Designing a minibinder for a DUF6484 protein

The target is a DUF6484 domain-containing protein from Betaproteobacteria, and the sequence here may be just one domain of it. Its site is built mostly from strands and loops, with a small contribution from a helix.

Target sequence: MDHTDLQSVRTLLTDVAGGAKLTGEGVSIATFAGFNGDGQFLVILSDELEPVRALSTIGFTESEVGTKIVVAFEKGNVRSPIIIGRAHERAVSVAMPNFKVDGERVVLRAEREIELRCGDASIVLTRAGKILIRGNYVLTRSRGANKIKGAFVDIN

Starting minibinder, 63 residues long: PSPEKLREYNRRLSPFYELVYNLAYDQAKAEGVPEGEIKAEVERRVAKAVAAWQALQAPWLAS

Predicted starting complex, target first:
């Protein structure tokens, strides 16, 4: 009995059991991951989240990072993806934010993002820890210390 | 690299970071990673993804 046959079966089963694996045949659902410095398209094809350079039949903007896309592979090569379309699962669904009020505090909570916006002014909080404060005029004032700390601070 | 390229690099990094953080978070949660360990596991996966992204920028930053 050839041990190579048993090893091949276990390897195949492990790949399938570990989730969807790319074969390069047919099309795959992937995620648009933006652009590299040369303006080439980037896609995420696997659970390891490694970005891969891709060709595309359609255009994208940076605001479309994270959208689902359909990719095919040039000559079946999984390292040569070609974006051939966008994939849509359903109409937009709205999750209601968790809002709690009592006599001592107010809590706003959402799974991915909270945005407070009025015209050009906004405050955005994301699950990843980004805080963006934007406006035509921003004032930060305190009677006590006003501290700005980070790994680096970039001012004009 | 020039200050202009570094600003553009950081501008492009931000949306990529947000994307992979959310993907890694959803993956770890679906895999049953305990709540107390999920942040550390997500940060590990994100760091790996960001390193791969940074490698793709290197030729452009050097040009």
């Amino acid at each position: 009995m050839d041990h190579t046959d048993l090893q091949s079966v276990r390897t195949l089963l492990t790949d399938v059991a570990g989730g969807a694996k790319l074969t390069g045949e047919g099309v795959s659902i992937a995620t648009f991951a933006g652009f590299n410095g040369d303006g080439q398209f980037l896609v995420i094809l696997s659970d390891e989240l490694e970005p891969v350079r891709a060709l595309s039949t359609i255009g994208f903007t940076e605001s479309e990072v994270g959208t689902k896309i359909v990719v095919a592979f040039e000559k079946g090569n999984v390292r040569s993806p070609i974006i051939i379309g966008r994939a849509h699962e359903r109409a937009v669904s709205v999750a209601m934010p968790n809002f709690k009020v009592d006599g001592e505090r107010v809590v706003l909570r959402a799974e991915r993002e909270i945005e407070l916006r009025c015209g050009d002014a906004s405050i955005v909080l994301t699950r990843a820890g980004k805080i963006l404060i934007r406006g035509n005029y921003v004032l930060t004032r305190s009677r006590g210390a006003n501290k700005i700390k980070g790994a680096f601070v970039d001012i004009n | 690299p020039s200050p202009e390229k570094l600003r553009e690099y950081n501008r492009r990094l931000s949306p990529f970071y947000e994307l992979v953080y959310n993907l890694a978070y959803d993956q770890a949660k679906a895999e049953g990673v305990p709540e107390g360990e999920i942040k550390a596991e997500v940060e590990r996966r994100v760091a790996k993804a960001v390193a791969a992204w940074q490698a793709l920028q290197a030729p452009w930053l050097a040009s």

However plausible they seem, all the structures and binding effects here are computed, and none is measured. The starting design has no reliably predicted position on the target. Each step makes one or two replacements in the working design, meaning the best one so far, and only an improvement is carried forward.

What happens when L19Q in the binder's first helix is paired with W53F in its second? Neither original residue has dependable contacts to guide a guess. The pair is predicted to weaken binding and is dropped. The binder's placement stays uncertain, and the two effects cannot be separated.

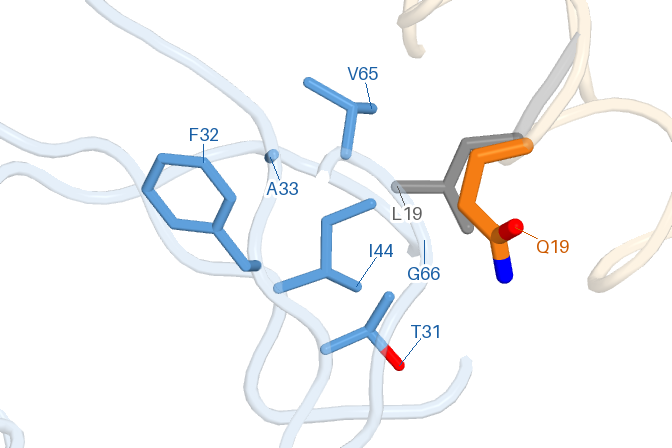
L19Q near target T31, A33, I44 and V65, with the old side chain in gray, the new one in orange and target residues in blue. Each close-up shows one of several predicted models, with close polar atoms joined by dashes; the text follows the consensus of the predictions, so the two can differ.

How does W53Y fare alone, with the tryptophan's partners still unknown? Computed binding stays about level, so W53 remains. No clear binding mode emerges, though tyrosine seems an adequate substitute for the larger ring.

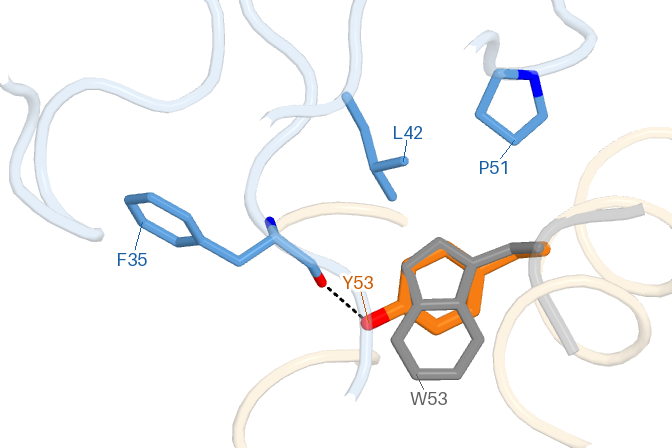
W53Y beside target F35, L42 and P51.

Suppose S14D and P15R add opposite charges to the first helix, at positions with no established contacts: what follows? The predicted stability of the complex hardly changes, and neither is kept. D14 forms a salt bridge with target K130, while R15 forms one with target E62 and touches V65. Evidently, new salt bridges need not bring a net gain.

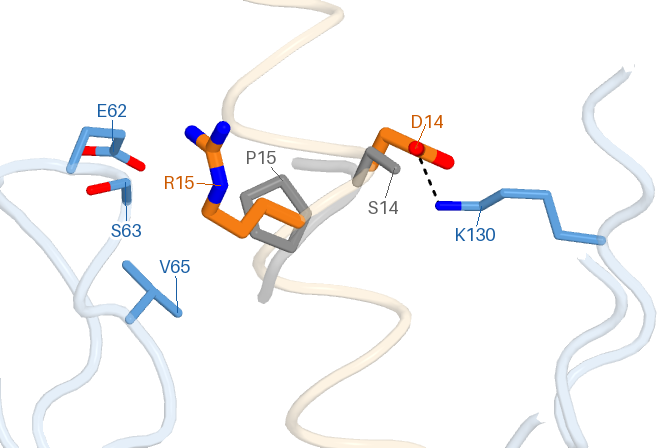
S14D and P15R with target E62, S63, V65 and K130.

What about F16W, which enlarges a first-helix ring whose partners are also undefined? This replacement is predicted to destabilize the complex. Neither version docks convincingly, so contacts cannot say why.

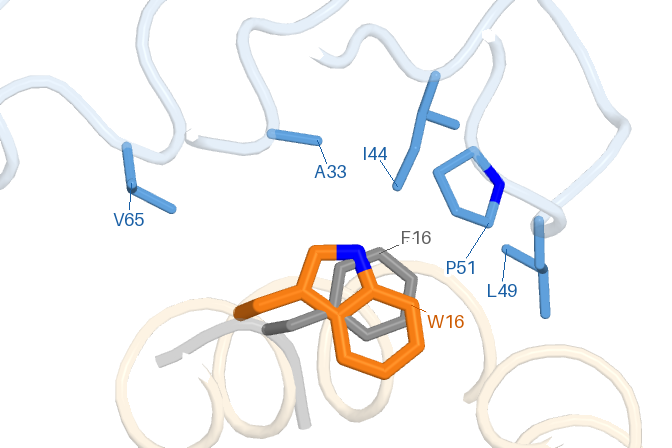
F16W among target A33, I44, L49, P51 and V65.

And if W53I exchanges the still unplaced tryptophan for a branched aliphatic side chain? Computed binding goes down, with the docking still unresolved. Since tyrosine is tolerated, this position may prefer an aromatic ring.

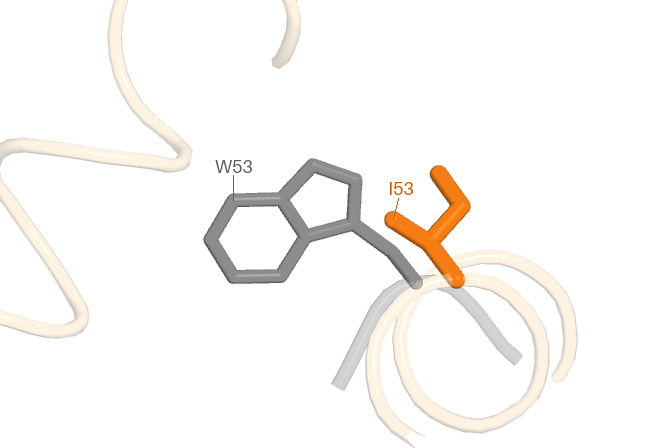
W53I, with the old binder laid onto the new pose and no target residue close enough to draw.

What does Y25L do, trading a first-helix tyrosine with no assigned partner for leucine? It is predicted to strengthen binding greatly, and it enters the working design. The binder now has a defined position, with L25 resting against target R127. Leucine favors helices and is less bulky, which may help the binder settle, but that contact alone hardly explains so large a gain.

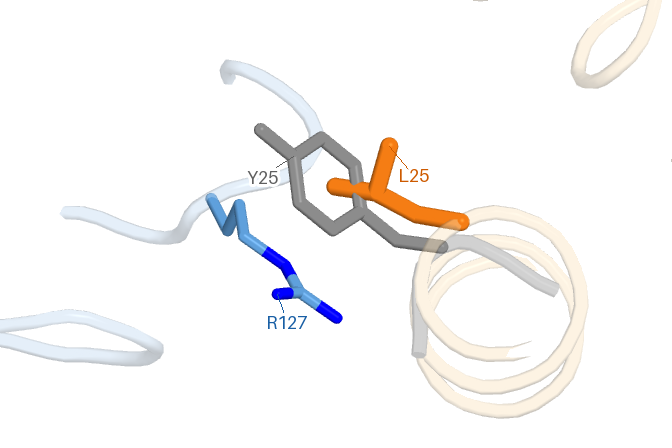
Y25L next to target R127.

In the second helix, Q57 now lies against target N36 and hydrogen bonds to the backbone of G37. What comes of Q57F? Computed binding falls sharply, and the binder loses its defined position. A phenyl ring cannot supply that hydrogen bond, and it may also crowd the loop.

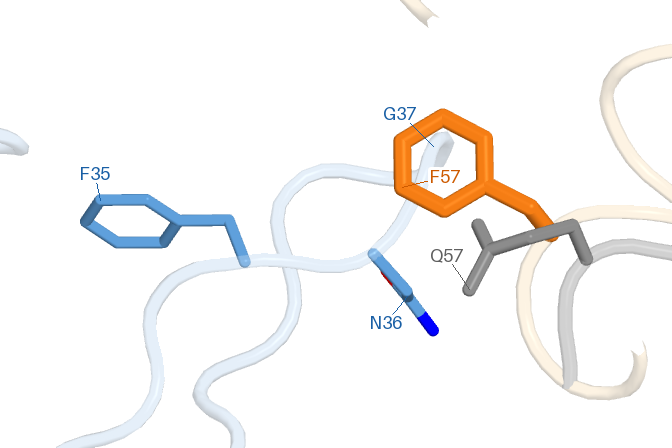
Q57F beside target F35, N36 and G37.

Binder A52, on the same helix, touches target E50. What should we expect from A52V? The replacement is predicted to destabilize the complex severely, leaving no trustworthy arrangement. Valine may be too wide for the space, and its branching suits a helix less well than alanine's small side chain.

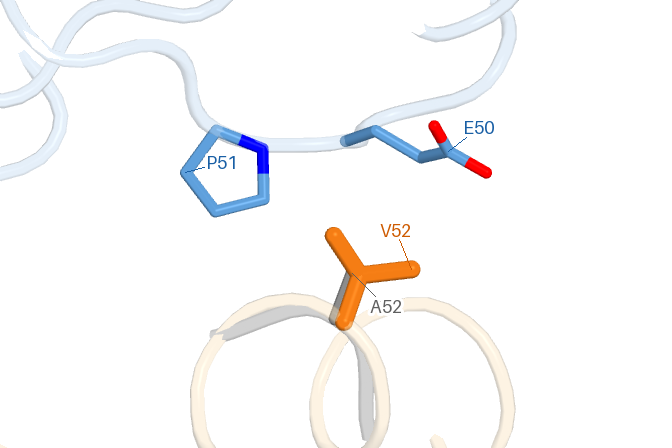
A52V near target E50 and P51, with the variant laid onto the earlier design's pose.

From the first helix, R12 leans on target F35 and forms a salt bridge with E62. How does R12S turn out? Predicted binding is much weaker, and the binder can no longer be placed with confidence. The likely reason is that serine has neither the reach nor the charge for those contacts.

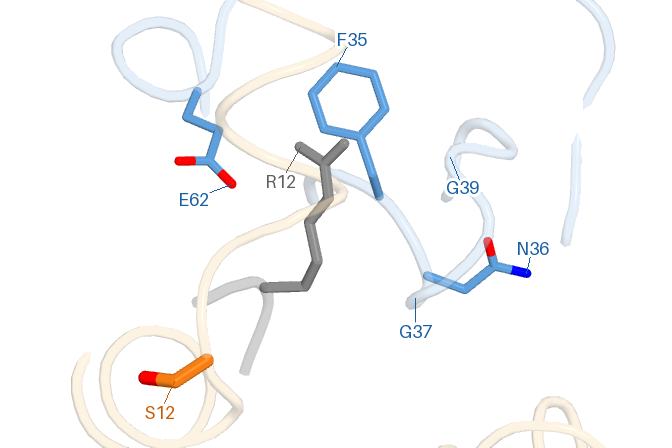
R12S laid onto the earlier design's pose, with target F35, N36, G37 and E62.

Back at binder Q57, with its hold on target N36 and G37, what would Q57M do? Computed binding drops steeply, and the docking becomes uncertain. Methionine is close to glutamine in size but lacks its amide. Taken with Q57F, this points to the lost hydrogen bond more than to bulk.

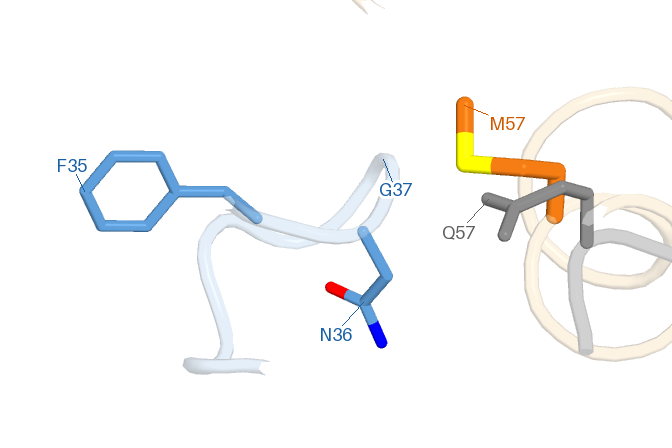
Q57M alongside target F35, N36 and G37.

Y17, in the binder's first helix, contacts target A128. What happens when Y17F removes its hydroxyl? The change is predicted to weaken binding greatly, and no dependable placement survives. The hydroxyl appears to matter, but it has no identified hydrogen bond to the target, so the cause stays open.

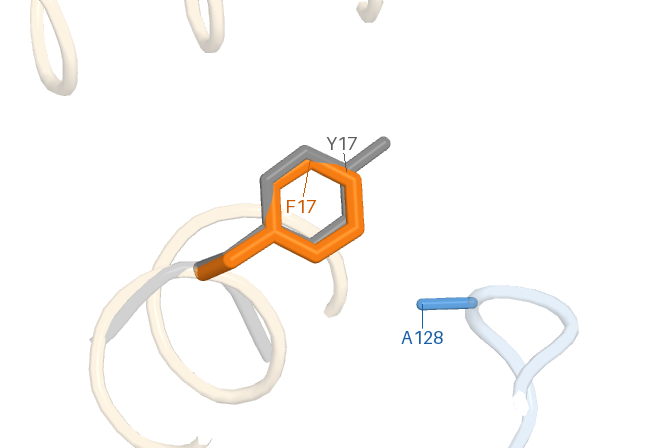
Y17F near target A128, with the variant overlaid on the earlier design's pose.

Binder R11, like its neighbor R12, forms a salt bridge with target E62. Where does R11M lead? Computed binding is essentially unchanged, and the working design keeps arginine. M11 finds no lasting partner, and binder Y17 loses touch with target A128. Both that contact and this salt bridge seem dispensable, the latter perhaps because R12 still pairs with E62.

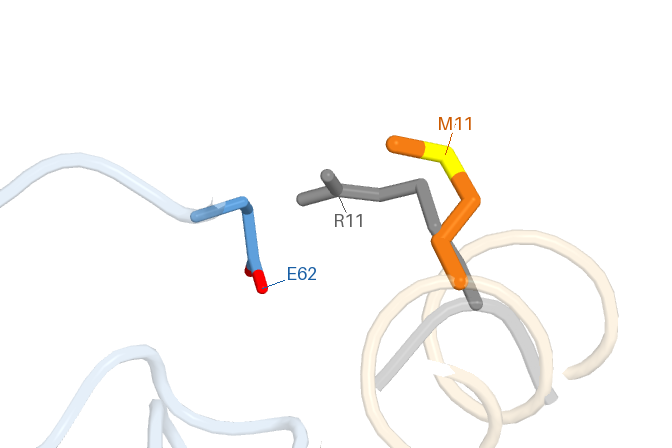
R11M with target E62.

Binder L23 touches target L49 from the first helix, while W53 meets target P51 from the second. What do L23M and W53Y do together? They are predicted to stabilize the complex, and both join the working design. M23 reaches target I44 as well as L49. Y53 keeps P51, adds L42 and hydrogen bonds to the backbone of target F35.

Elsewhere, binder E8 gains contact with target G37, binder L19 leaves target I44, and binder N22 loses its hydrogen bonds to target R127. A flexible methionine and a hydroxyl-bearing ring plausibly suit this mix of nonpolar side chains and accessible backbone. W53Y alone is neutral in the starting design, but neither replacement is isolated in this one, so the credit cannot be divided.

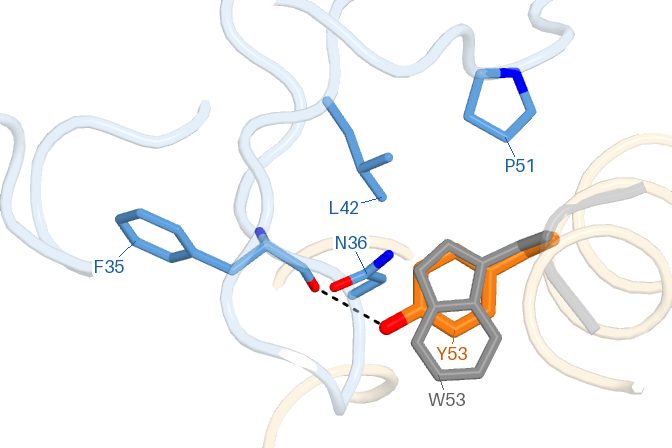
W53Y among target F35, N36, L42 and P51.

L56, in the second helix, also rests on target P51. What is the effect of L56F? A large loss of binding is predicted. F56 contacts target L42 instead, binder E8 leaves target G37, and binder R12 trades its packing against target N36 for a hydrogen bond to that residue's backbone. The larger ring may push the interface out of register.

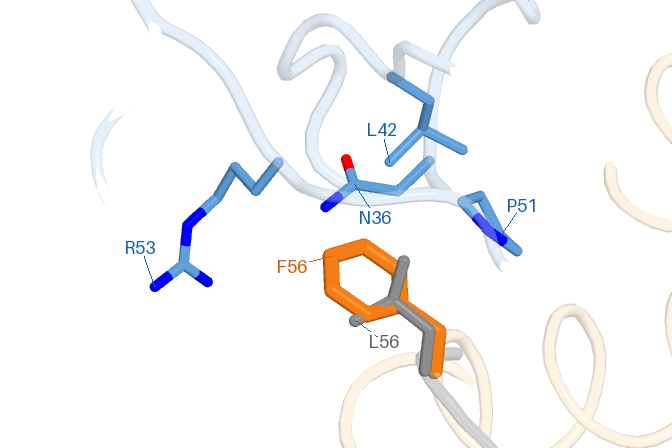
L56F with target N36, L42, P51 and R53.

A24, in the first helix, only grazes target L49. How does the complex respond to A24S? Computed binding goes down a long way. S24 still just brushes L49, but binder R12 loses its packing against target F35 and N36, and binder E8 leaves target G37 and sits near the like-charged E62. New hydrogen bonds from binder R12 and W60 to the target backbone apparently do not compensate. A polar group here may alter how the helices sit.

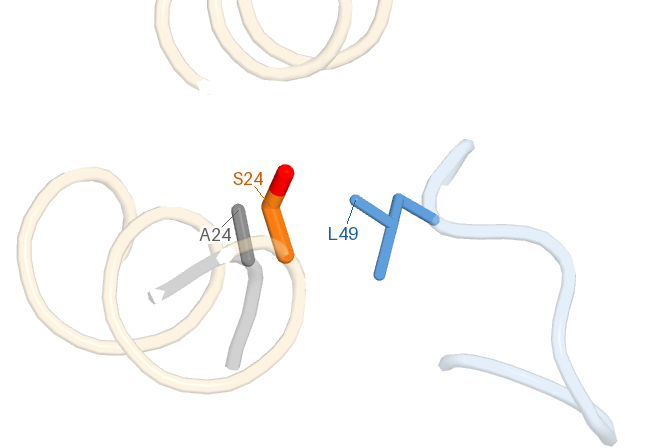
A24S beside target L49.

D26, further along that helix, has no persistent contact with the target. What does lengthening it through D26E bring? The replacement is predicted to strengthen binding and is carried forward. E26 has no regular partner either, and a salt bridge between binder K48 and target E48 disappears, so contacts do not explain the gain. Glutamate's greater preference for helices is one possibility.

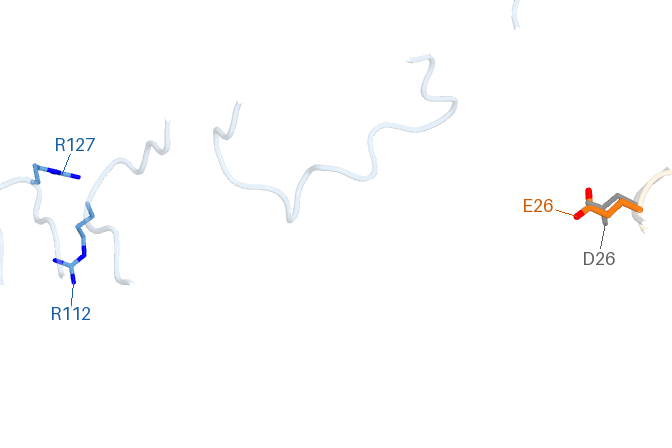
D26E with target R112 and R127.

Binder R12 now lies along target F35 and N36 while pairing with E62. What if R12Q puts a neutral polar side chain there? This is predicted to destabilize the complex greatly, and the binder's position becomes unclear. Since glutamine and serine both fare badly, the position probably needs arginine's charge, its full length, or both.

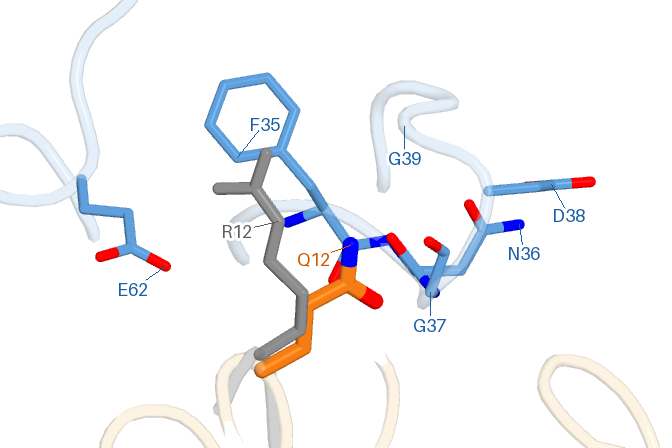
R12Q laid onto the earlier design's pose, near target F35, N36, G37 and E62.

In the working design, F16 sits against target A33 and P51. How does F16W fare in this setting? Computed binding falls heavily. W16 keeps both partners, and binder M23 gains target T31, but binder R12 and E8 shift as they do with A24S: R12 gives up its packing for a backbone hydrogen bond, and E8 approaches target E62. Tryptophan may be too large to fit without displacing the helix, which would also agree with its earlier result.

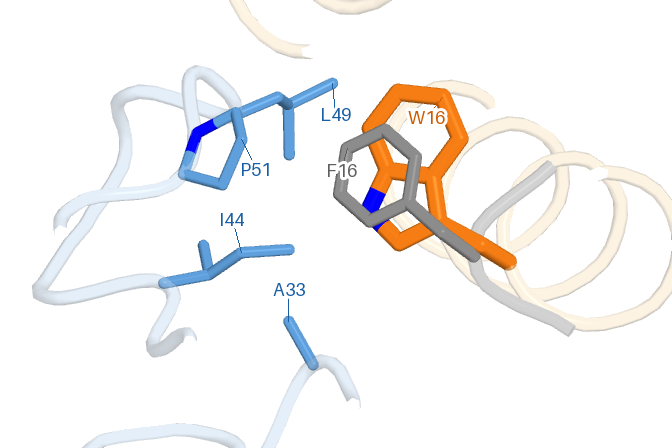
F16W beside target A33, I44, L49 and P51.

The best design overall carries L23M, Y25L, D26E and W53Y. It is predicted to bind far more strongly than the start, with a confidently modelled interface.

Final sequence: PSPEKLREYNRRLSPFYELVYNMALEQAKAEGVPEGEIKAEVERRVAKAVAAYQALQAPWLAS

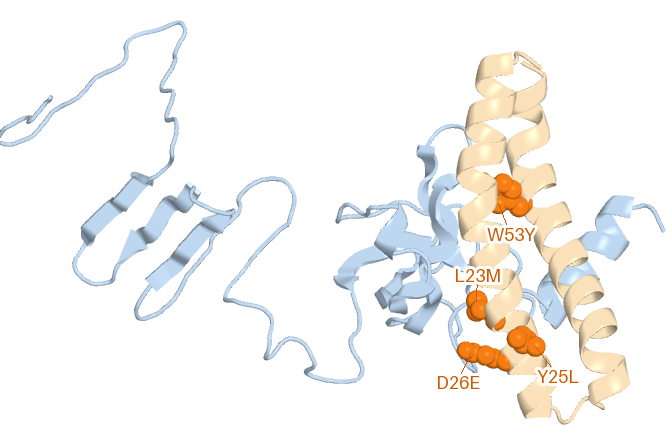
The whole final complex, with the target in pale blue, the binder in pale orange and side chains that differ from the start as orange spheres.

So what does this target want from a binder? The predictions favor two helices that cover its nonpolar patch with closely fitted side chains. Binder F16 meets target A33 and P51, and binder L19 covers target T31, A33, V65 and G66. Binder V20, M23 and A49 gather around target L49, with M23 extending to I44, while binder L56 rests on target P51. Tyrosine at 53, favored together with methionine at 23, offers a ring to target L42 and a hydrogen bond to the F35 backbone.

Around that patch, the predictions favor arginine at binder position 12, spanning target F35, N36 and E62, and glutamine at 57, bonded to the target's G37 backbone. Binder Q27 bonds to the backbone of target D47, and binder W60 covers target G37 and D38, though neither is tested by replacement. The salt bridge from binder R11 appears optional. Leucine at 25 and glutamate at 26 are favored without lasting contacts in the final complex, possibly because they support the helix.

The predictions argue against added bulk at binder positions 16, 52 and 56, isoleucine at 53, serine at 24, nonpolar side chains at 57, shorter neutral ones at 12, and removal of the Y17 hydroxyl. Even a residue that scarcely reaches the target can change the modelled fit of the whole interface.